# Designing a nanobody against a UPF0033 domain

A surface that mixes hydrocarbon with charge poses two problems at once. Its nonpolar side chains need close-fitting cover, while its charged groups need either water or a partner to replace that water. The site considered here, on a UPF0033 domain-containing protein from Alphaproteobacteria, is such a surface: it is largely helical, with leucine, valine and proline close to arginine and lysine. The binder is a 116-residue nanobody. Nothing here was measured at the bench, and every structure and outcome is a computed prediction.

Target sequence: MSEETLDCIGLLCPLPVLRARKRLLALPAGTILAVQASDPMAAIDLPHFCAEAGHDFLGELQGAGFTTYRIRRNAT

Starting nanobody: EVQLQASGGGLVQAGGSLRLSCAASRSIFDIQYDGWYRQAPGKQRELVASIDDDGFTYYPDSVKGRFAISRDNAENTVYLQMNSLKPEDTAVYYCNTLDDDDDRFWGQGTQVTVSS

Backbone model:
Amino acid sequence: MSEETLDCIGLLCPLPVLRARKRLLALPAGTILAVQASDPMAAIDLPHFCAEAGHDFLGELQGAGFTTYRIRRNAT
Amino acid sequence: EVQLQASGGGLVQAGGSLRLSCAASRSIFDIQYDGWYRQAPGKQRELVASIDDDGFTYYPDSVKGRFAISRDNAENTVYLQMNSLKPEDTAVYYCNTLDDDDDRFWGQGTQVTVSS
């Protein structure tokens, strides 16, 4: 099971969601995308997007000045 | 230079509807997204709708199901349909386009006032 990172540090709403959506659609099912974002709205936006799109929101991990959100690409 | 013109605001009773328009003076090529933002007095400007280059729309929970963004490329116009309006939707509404070079183009605001 592969994992890829998407750098959204410094990007403001809605960009982390827009970038994550496009990257996930280009990845194989079951791939984990680690989205790094500093906008506080990402903590609300990314779980919501996952619920609507059917991706698995796996959780968040705080970093230095950003948070990493892990999302598993749903089955196609 | 591209100019955005927002219009369609006004006074409406709670539960009512308004349709905002944002016309560009000419086409903006290679966009990341078009968006609508609002700002109430004493609050920060917040996104209420976006539509990206693929046509994917995004809304925060506060307006989801009530607001709908759309784009007419032939008319260089982005719309915001606002339904089931509430007094807390009262704000100045602004349209914005972000292109692939990270240049932002803002429209002048249009006032929306929702009375109870």

Residues are numbered sequentially along each chain, with no antibody numbering scheme. In the starting model, the nanobody's CDR1 and CDR2 loops meet the target's nonpolar Pro14, Leu15, Val17 and Leu18 and its basic Arg19, Arg21 and Lys22. CDR3 and the framework make further contacts. All edits are to the nanobody, and each design is compared with the baseline, the best design up to that point.

## CDR1, CDR2 and the target's basic residues

The first design carries Q32D in CDR1, where the glutamine forms a hydrogen bond with target Arg19. Computed binding goes down sharply. Yet Asp32 forms salt bridges with the target's Arg19 and Lys22, so the contacts do not explain the loss. Aspartate is shorter than glutamine and may pair with these residues only at a cost in geometry or hydration. A new salt bridge does not guarantee a better design.

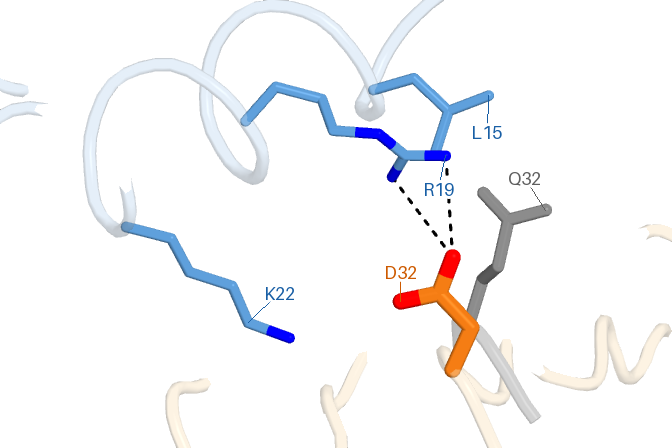
Q32D beside target Leu15, Arg19 and Lys22, with the old side chain in gray, the new one in orange and target residues in blue. Each close-up shows one of several predicted models, with close polar atoms joined by dashes; the text counts only contacts that most of the models share.

In CDR2, Asp52 lies against target Leu18 and forms a salt bridge with target Arg21. The edit D52L is predicted to weaken binding greatly, and the complex no longer has a reliable pose. Leucine might suit the neighboring hydrocarbon, but it cannot pair with arginine, which is probably the more important role.

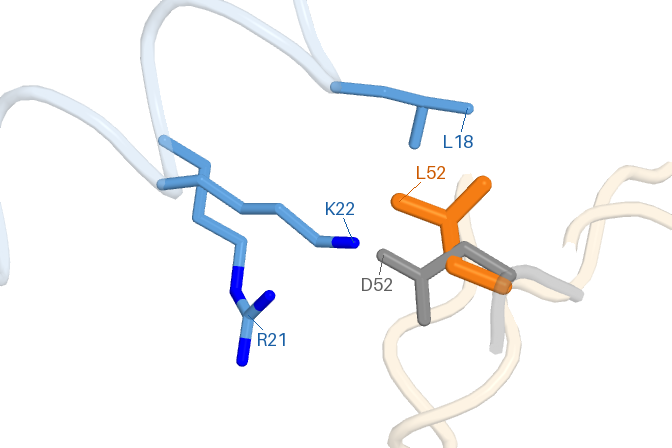
D52L overlaid on the baseline pose, near target Leu18, Arg21 and Lys22.

Q32N+D52E+F56Y+Y58V alters those two positions along with two CDR2 aromatics. Phe56 covers the target's Leu18, Arg21 and Phe49, while Tyr58 rests on its Pro14, Val17 and Asp45 and hydrogen-bonds to that aspartate. The design underperforms badly in silico, and its placement is uncertain. Valine gives up a broad ring, and the other edits change reach or polarity, but their effects cannot be separated.

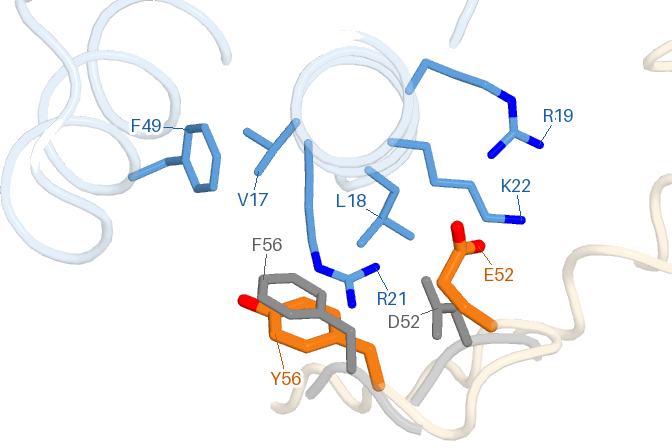
D52E and F56Y, with target residues including Leu18, Arg21 and Phe49.

The nanobody's Asp53 forms a salt bridge with target Lys22. With D53H, the design is predicted to bind much worse, and no dependable binding mode emerges. Histidine is mostly uncharged at neutral pH, so the lysine likely loses its countercharge.

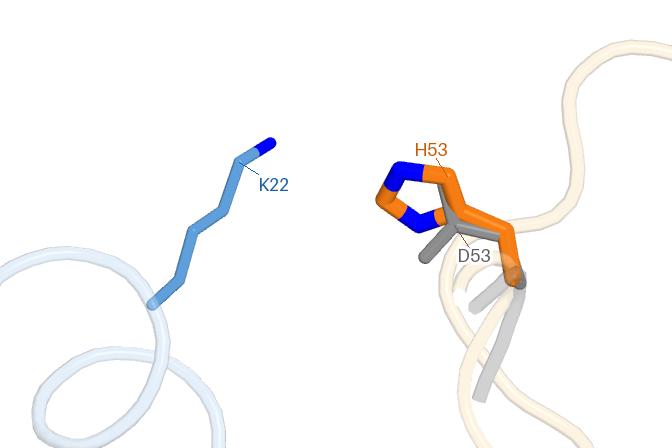
D53H next to target Lys22.

S50M+D53V+D54Y+Y58I makes CDR2 more hydrophobic. Ser50 sits against target Pro14, Asp53 and Asp54 pair with target Lys22 and Arg21 respectively, and Tyr58 covers target Pro14, Val17 and Asp45. The combination is computed to be strongly unfavorable and has no trustworthy pose. Added hydrocarbon seems a poor exchange for the acids, although changes in shape could also be responsible.

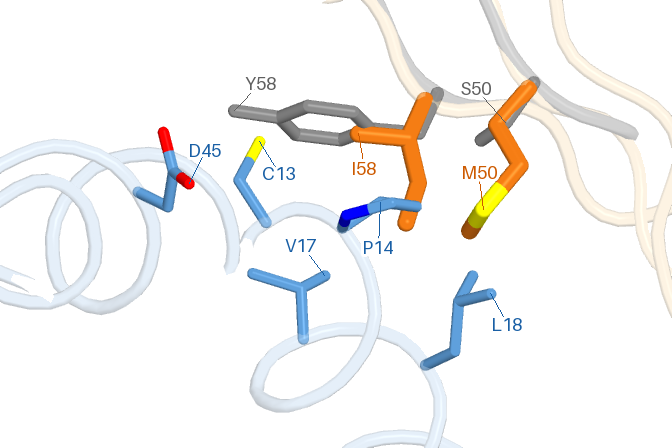
Y58I and S50M overlaid on the baseline pose, near target Pro14, Val17, Leu18 and Asp45.

## Position 58 and CDR3

D30G+Y58F+L98Y+D100Y spans all three loops. Tyr58 hydrogen-bonds to target Asp45, Leu98 in CDR3 touches target Leu15, and neither Asp30 nor Asp100 makes a lasting contact. Computed binding falls steeply, and the nanobody cannot be placed with confidence. The design loses two negative charges and gains a flexible glycine, but this result alone cannot identify the cause.

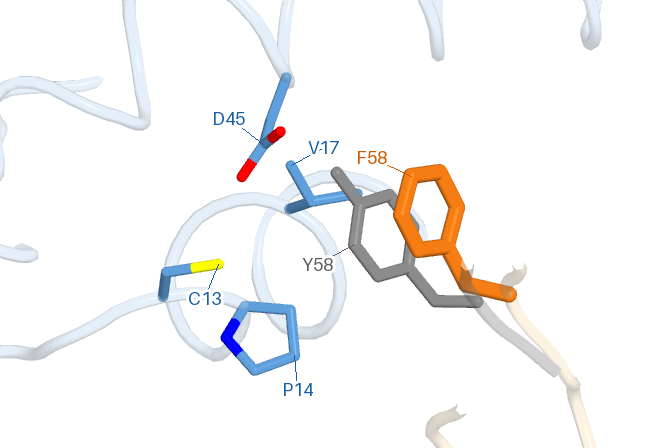
Y58F among target Cys13, Pro14, Val17 and Asp45.

D53L+D54E+F56Y+Y58H stays within CDR2. It replaces the two aspartates that pair with target Lys22 and Arg21, and the two rings that cover target Leu18 and Val17. This design is predicted to bind far worse, with no settled orientation on the target. The loss of Asp53 may be enough, given the result with D53H, though the longer acid and more polar rings could contribute.

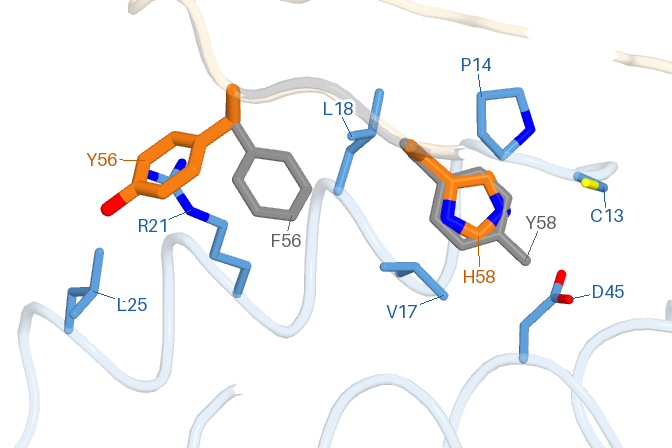
F56Y and Y58H overlaid on the baseline pose, near target Pro14, Val17, Leu18, Arg21 and Asp45.

Y58F on its own removes just the hydroxyl that bonds to target Asp45. This design outperforms the baseline in silico and takes its place. Phe58 still rests on the target's Pro14, Val17 and Asp45, now without the hydrogen bond. A plausible reading is that the ring does the useful work, while the hydroxyl does not repay the cost of leaving water. The earlier loss in a combination containing Y58F therefore cannot be blamed on that edit alone.

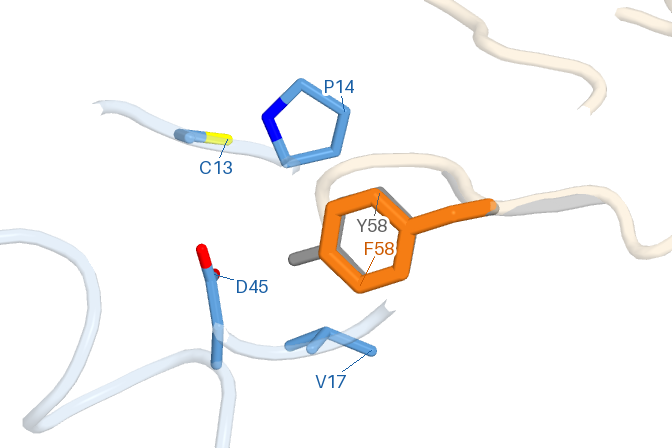
Y58F as a single edit, beside target Cys13, Pro14, Val17 and Asp45.

With Phe58 carried forward, L98Y enlarges the CDR3 residue that touches target Leu15. The edit is computed to be unfavorable. Tyr98 keeps the contact with Leu15, and the nanobody's Asp102 gains a salt bridge with target Arg19. These contacts do not account for the decline, though the new pairing suggests that the loop shifts to accommodate the ring.

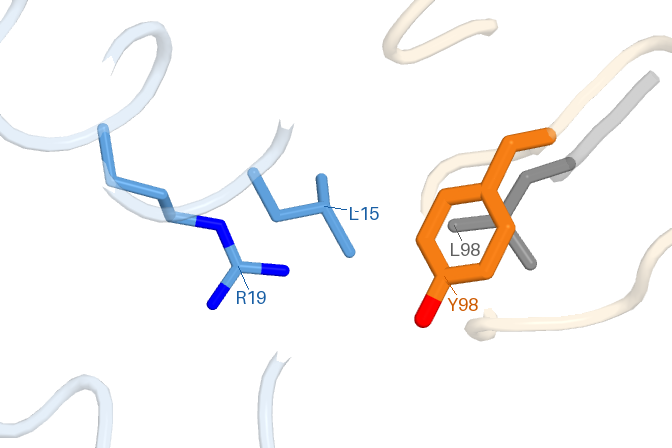
L98Y near target Leu15 and Arg19.

Farther along CDR3, D100Y replaces an aspartate that has no persistent partner on the target. Computed binding is essentially unchanged, and the baseline stands. Tyr100 only grazes target Lys22. The position appears to lie at the rim of the interface, where either side chain can remain largely in water.

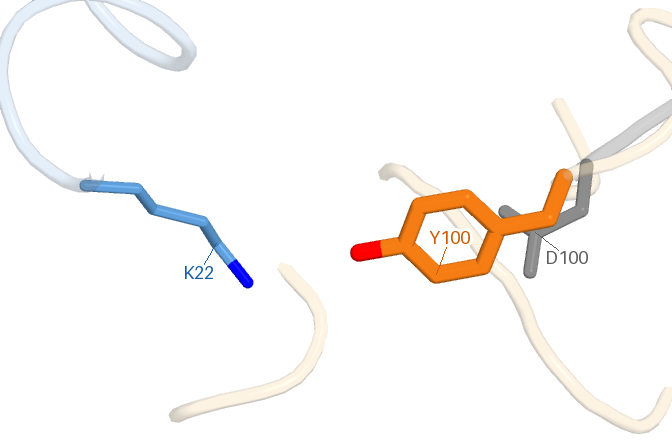
D100Y beside target Lys22.

## The residues around target Pro14 and Arg21

Q32M+Y33W+D53Q+D54E changes the partners of target Arg19, Lys22 and Arg21. It also enlarges Tyr33, the CDR1 ring that lies across target Pro14, Leu15 and Leu18. The design underperforms by a wide margin in silico, and its pose is unreliable. Methionine is a poor hydrogen-bond partner, glutamine lacks a charge, and tryptophan needs extra room. Any of these could matter.

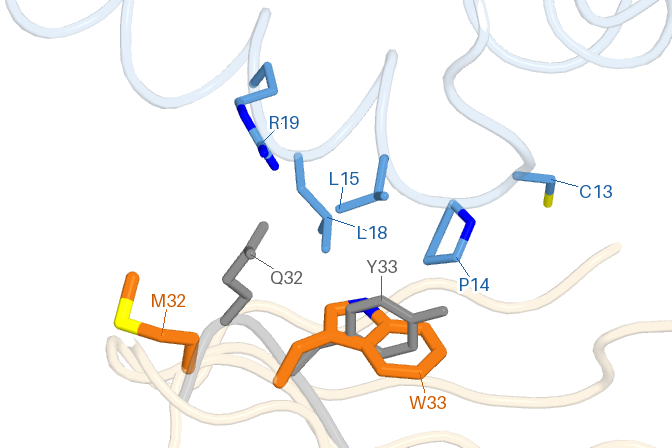
Y33W and Q32M overlaid on the baseline pose, near target Pro14, Leu15, Leu18 and Arg19.

Q32P+D52A+D54G+F58V replaces the glutamine bonded to target Arg19, both aspartates paired with target Arg21, and the ring over target Pro14 and Val17. Computed binding drops heavily, and no convincing complex forms. The loss of both countercharges for Arg21 is a likely cause, but valine also offers less cover, and proline and glycine alter backbone flexibility.

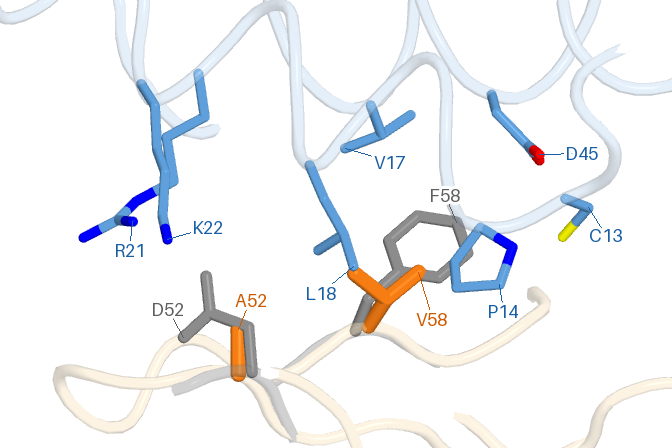
F58V and D52A overlaid on the baseline pose, near target Pro14, Val17, Leu18, Arg21 and Asp45.

Ser50 is the small residue against target Pro14, and S50N exchanges its hydroxyl for a larger amide. The edit is predicted to weaken binding severely, leaving the pose in doubt. Target Pro14 is also contacted by the nanobody's Tyr33, Leu47 and Phe58, so there is probably little room for a bigger side chain.

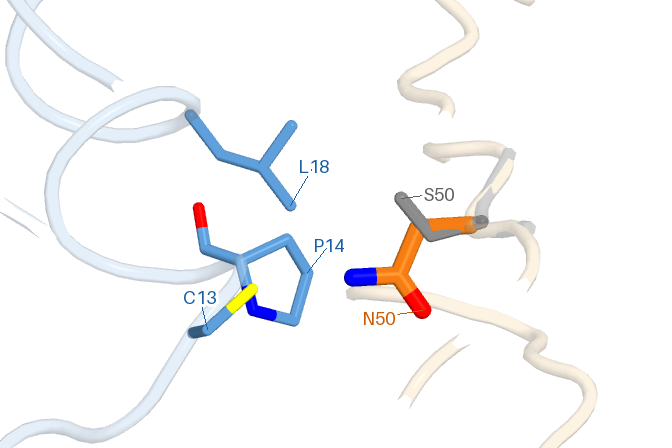
S50N overlaid on the baseline pose, near target Cys13, Pro14 and Leu18.

Y33W+S50T+F56Y+R104Y enlarges Tyr33 and Ser50 beside target Pro14, and Phe56 over target Leu18. It also replaces Arg104, which just brushes target Leu15. The combination is computed to be highly unfavorable, with no well-defined placement. Three of these edits look conservative, but together they may overfill a closely fitted interface.

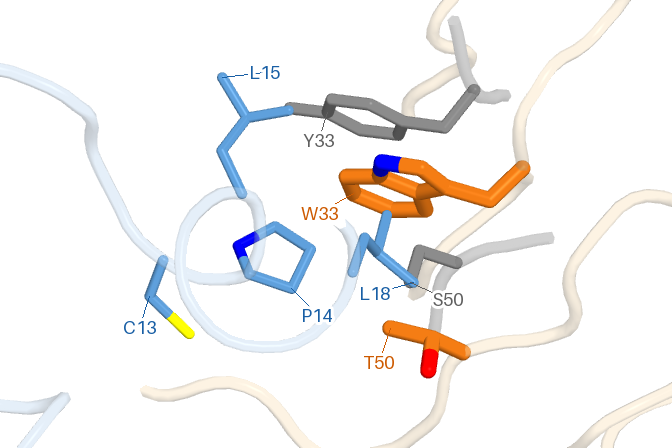
Y33W and S50T around target Cys13, Pro14, Leu15 and Leu18.

D54L removes one of the two carboxylates that pair with target Arg21. The design is predicted to bind much worse and lacks a credible pose. Asp52 is still present but apparently cannot compensate. Each of the three aspartates at positions 52 to 54 has now been replaced singly by a neutral residue, each time with a large predicted loss.

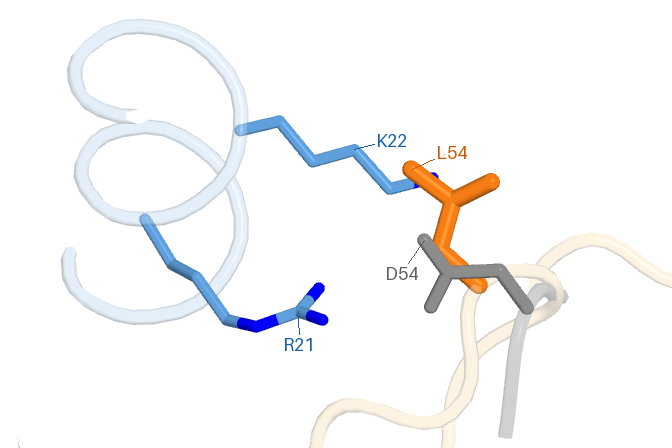
D54L overlaid on the baseline pose, near target Arg21 and Lys22.

## CDR1, CDR3 and the surface around target Leu15

Q32E+L98Y+D100Y+D102G changes the glutamine bonded to target Arg19, the leucine against target Leu15, and two CDR3 aspartates without stable contacts. Computed binding goes up, and this design becomes the baseline. Glu32 forms a salt bridge with Arg19 and also lies against Leu15. Tyr98 covers Leu15, Tyr100 hydrogen-bonds to target Lys22, and Gly102 makes no lasting contact.

Glutamate keeps the length of glutamine while adding a charge, which may be why it fits here when aspartate did not. Glycine may help CDR3 arrange its new rings. Neither Q32E nor D102G is tested alone, however, so the gain belongs to the set. Separately, L98Y was unfavorable in silico and D100Y was neutral, which shows how an edit's value can depend on its neighbors.

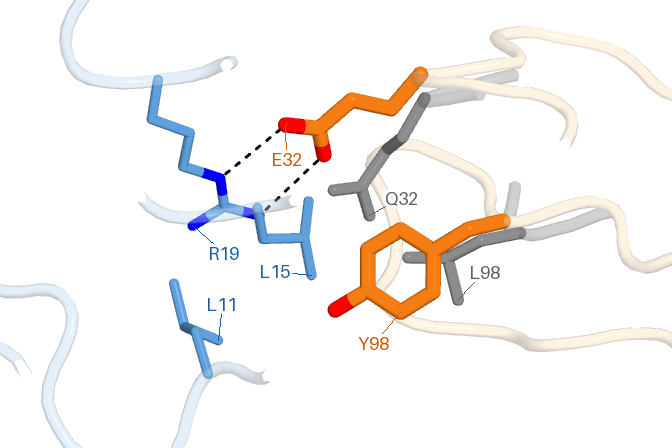
Q32E and L98Y near target Leu11, Leu15 and Arg19.

On this baseline, Y33V+S50M+D54F+R104L replaces two residues touching target Pro14, an acid paired with target Arg21, and the arginine that had lightly touched target Leu15. It is predicted to weaken binding drastically, and the model finds no secure pose. Likely liabilities include less cover at position 33, crowding at position 50 and the lost charge at position 54.

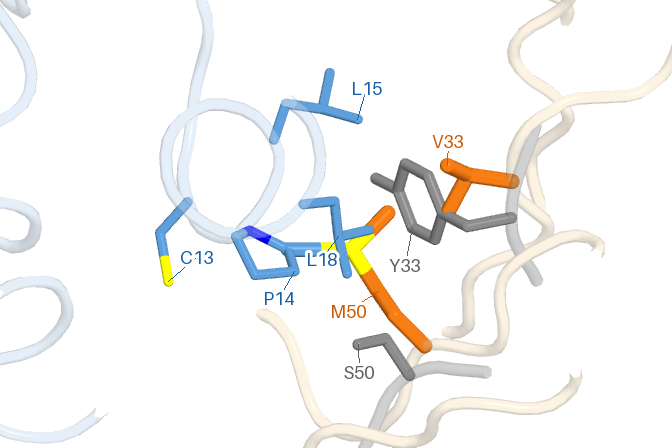
Y33V and S50M around target Cys13, Pro14, Leu15 and Leu18.

F29D puts an acid in place of a CDR1 ring that makes no sustained contact with the target. The design performs about as well as the baseline in silico and is not carried forward. Asp29 finds no partner either. Extra negative charge seems to offer little when it is out of reach of the target's basic residues.

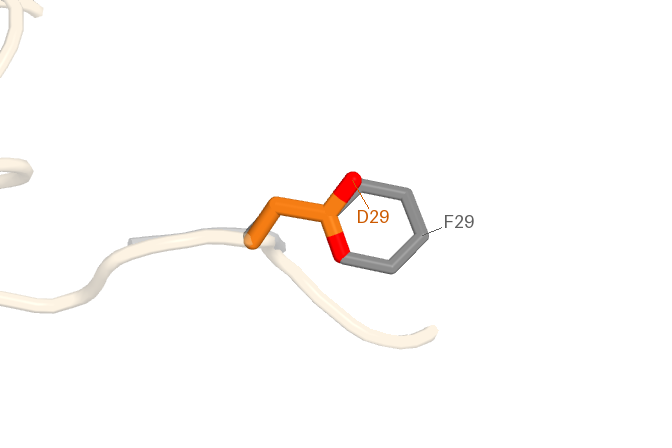
F29D, with no target residue close enough to be shown.

Y33Q+D52G+F56L+Y98F alters the three rings over target Leu15 and Leu18 and removes an acid paired with target Arg21. The design underperforms greatly in silico, and its binding mode is unresolved. Two aromatic surfaces and a salt bridge disappear together, so the result says little about the milder Y98F.

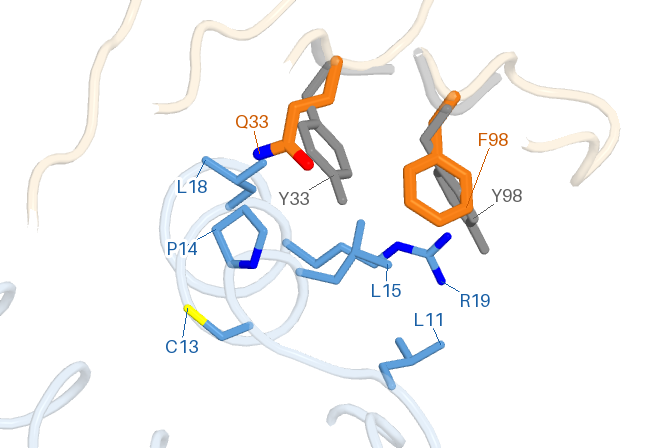
Y33Q and Y98F overlaid on the baseline pose, near target Pro14, Leu15, Leu18 and Arg19.

## The complete interface

The best design carries Q32E+Y58F+L98Y+D100Y+D102G. It is predicted to bind far better than the starting nanobody, and its modelled interface is a confident one.

Final nanobody: EVQLQASGGGLVQAGGSLRLSCAASRSIFDIEYDGWYRQAPGKQRELVASIDDDGFTFYPDSVKGRFAISRDNAENTVYLQMNSLKPEDTAVYYCNTYDYDGDRFWGQGTQVTVSS

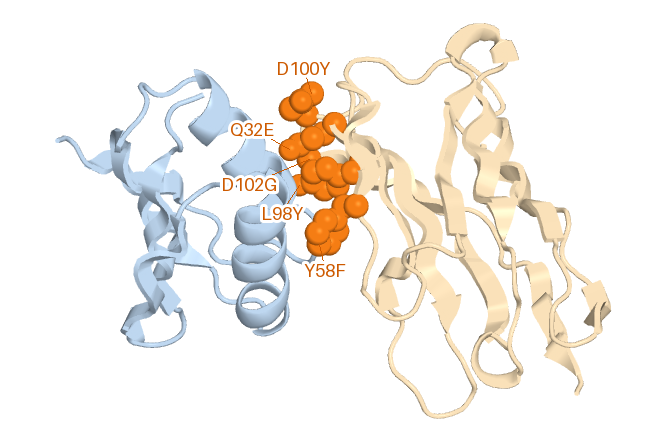
The final complex, with the target in pale blue, the nanobody in pale orange and the side chains that differ from the start as orange spheres.

The predictions favor a binder that places acids precisely against the target's basic residues. Asp52 and Asp54 pair with target Arg21, and Asp53 pairs with target Lys22. Glu32 meets target Arg19 as part of a favorable set of edits that also includes Tyr98 on target Leu15, Tyr100 at target Lys22, and Gly102.

Over the nonpolar surface, the predictions favor fitted rings and a small residue at position 50. Tyr33 covers target Pro14, Leu15 and Leu18, while Phe56 covers target Leu18, Arg21 and Phe49. Position 58, against target Val17 and Asp45, does better with phenylalanine than with tyrosine. Positions 33 and 56 were changed only in combinations, so their exact requirements are less certain. The framework contacts, Leu47 with target Cys13 and Pro14 and Lys64 with target Glu52, were never varied.

The predictions argue against neutralizing the acids at positions 52 to 54, enlarging Ser50, or using the short aspartate at position 32. They also give no reason to add charge away from the interface, or to judge an edit simply by the bonds it adds.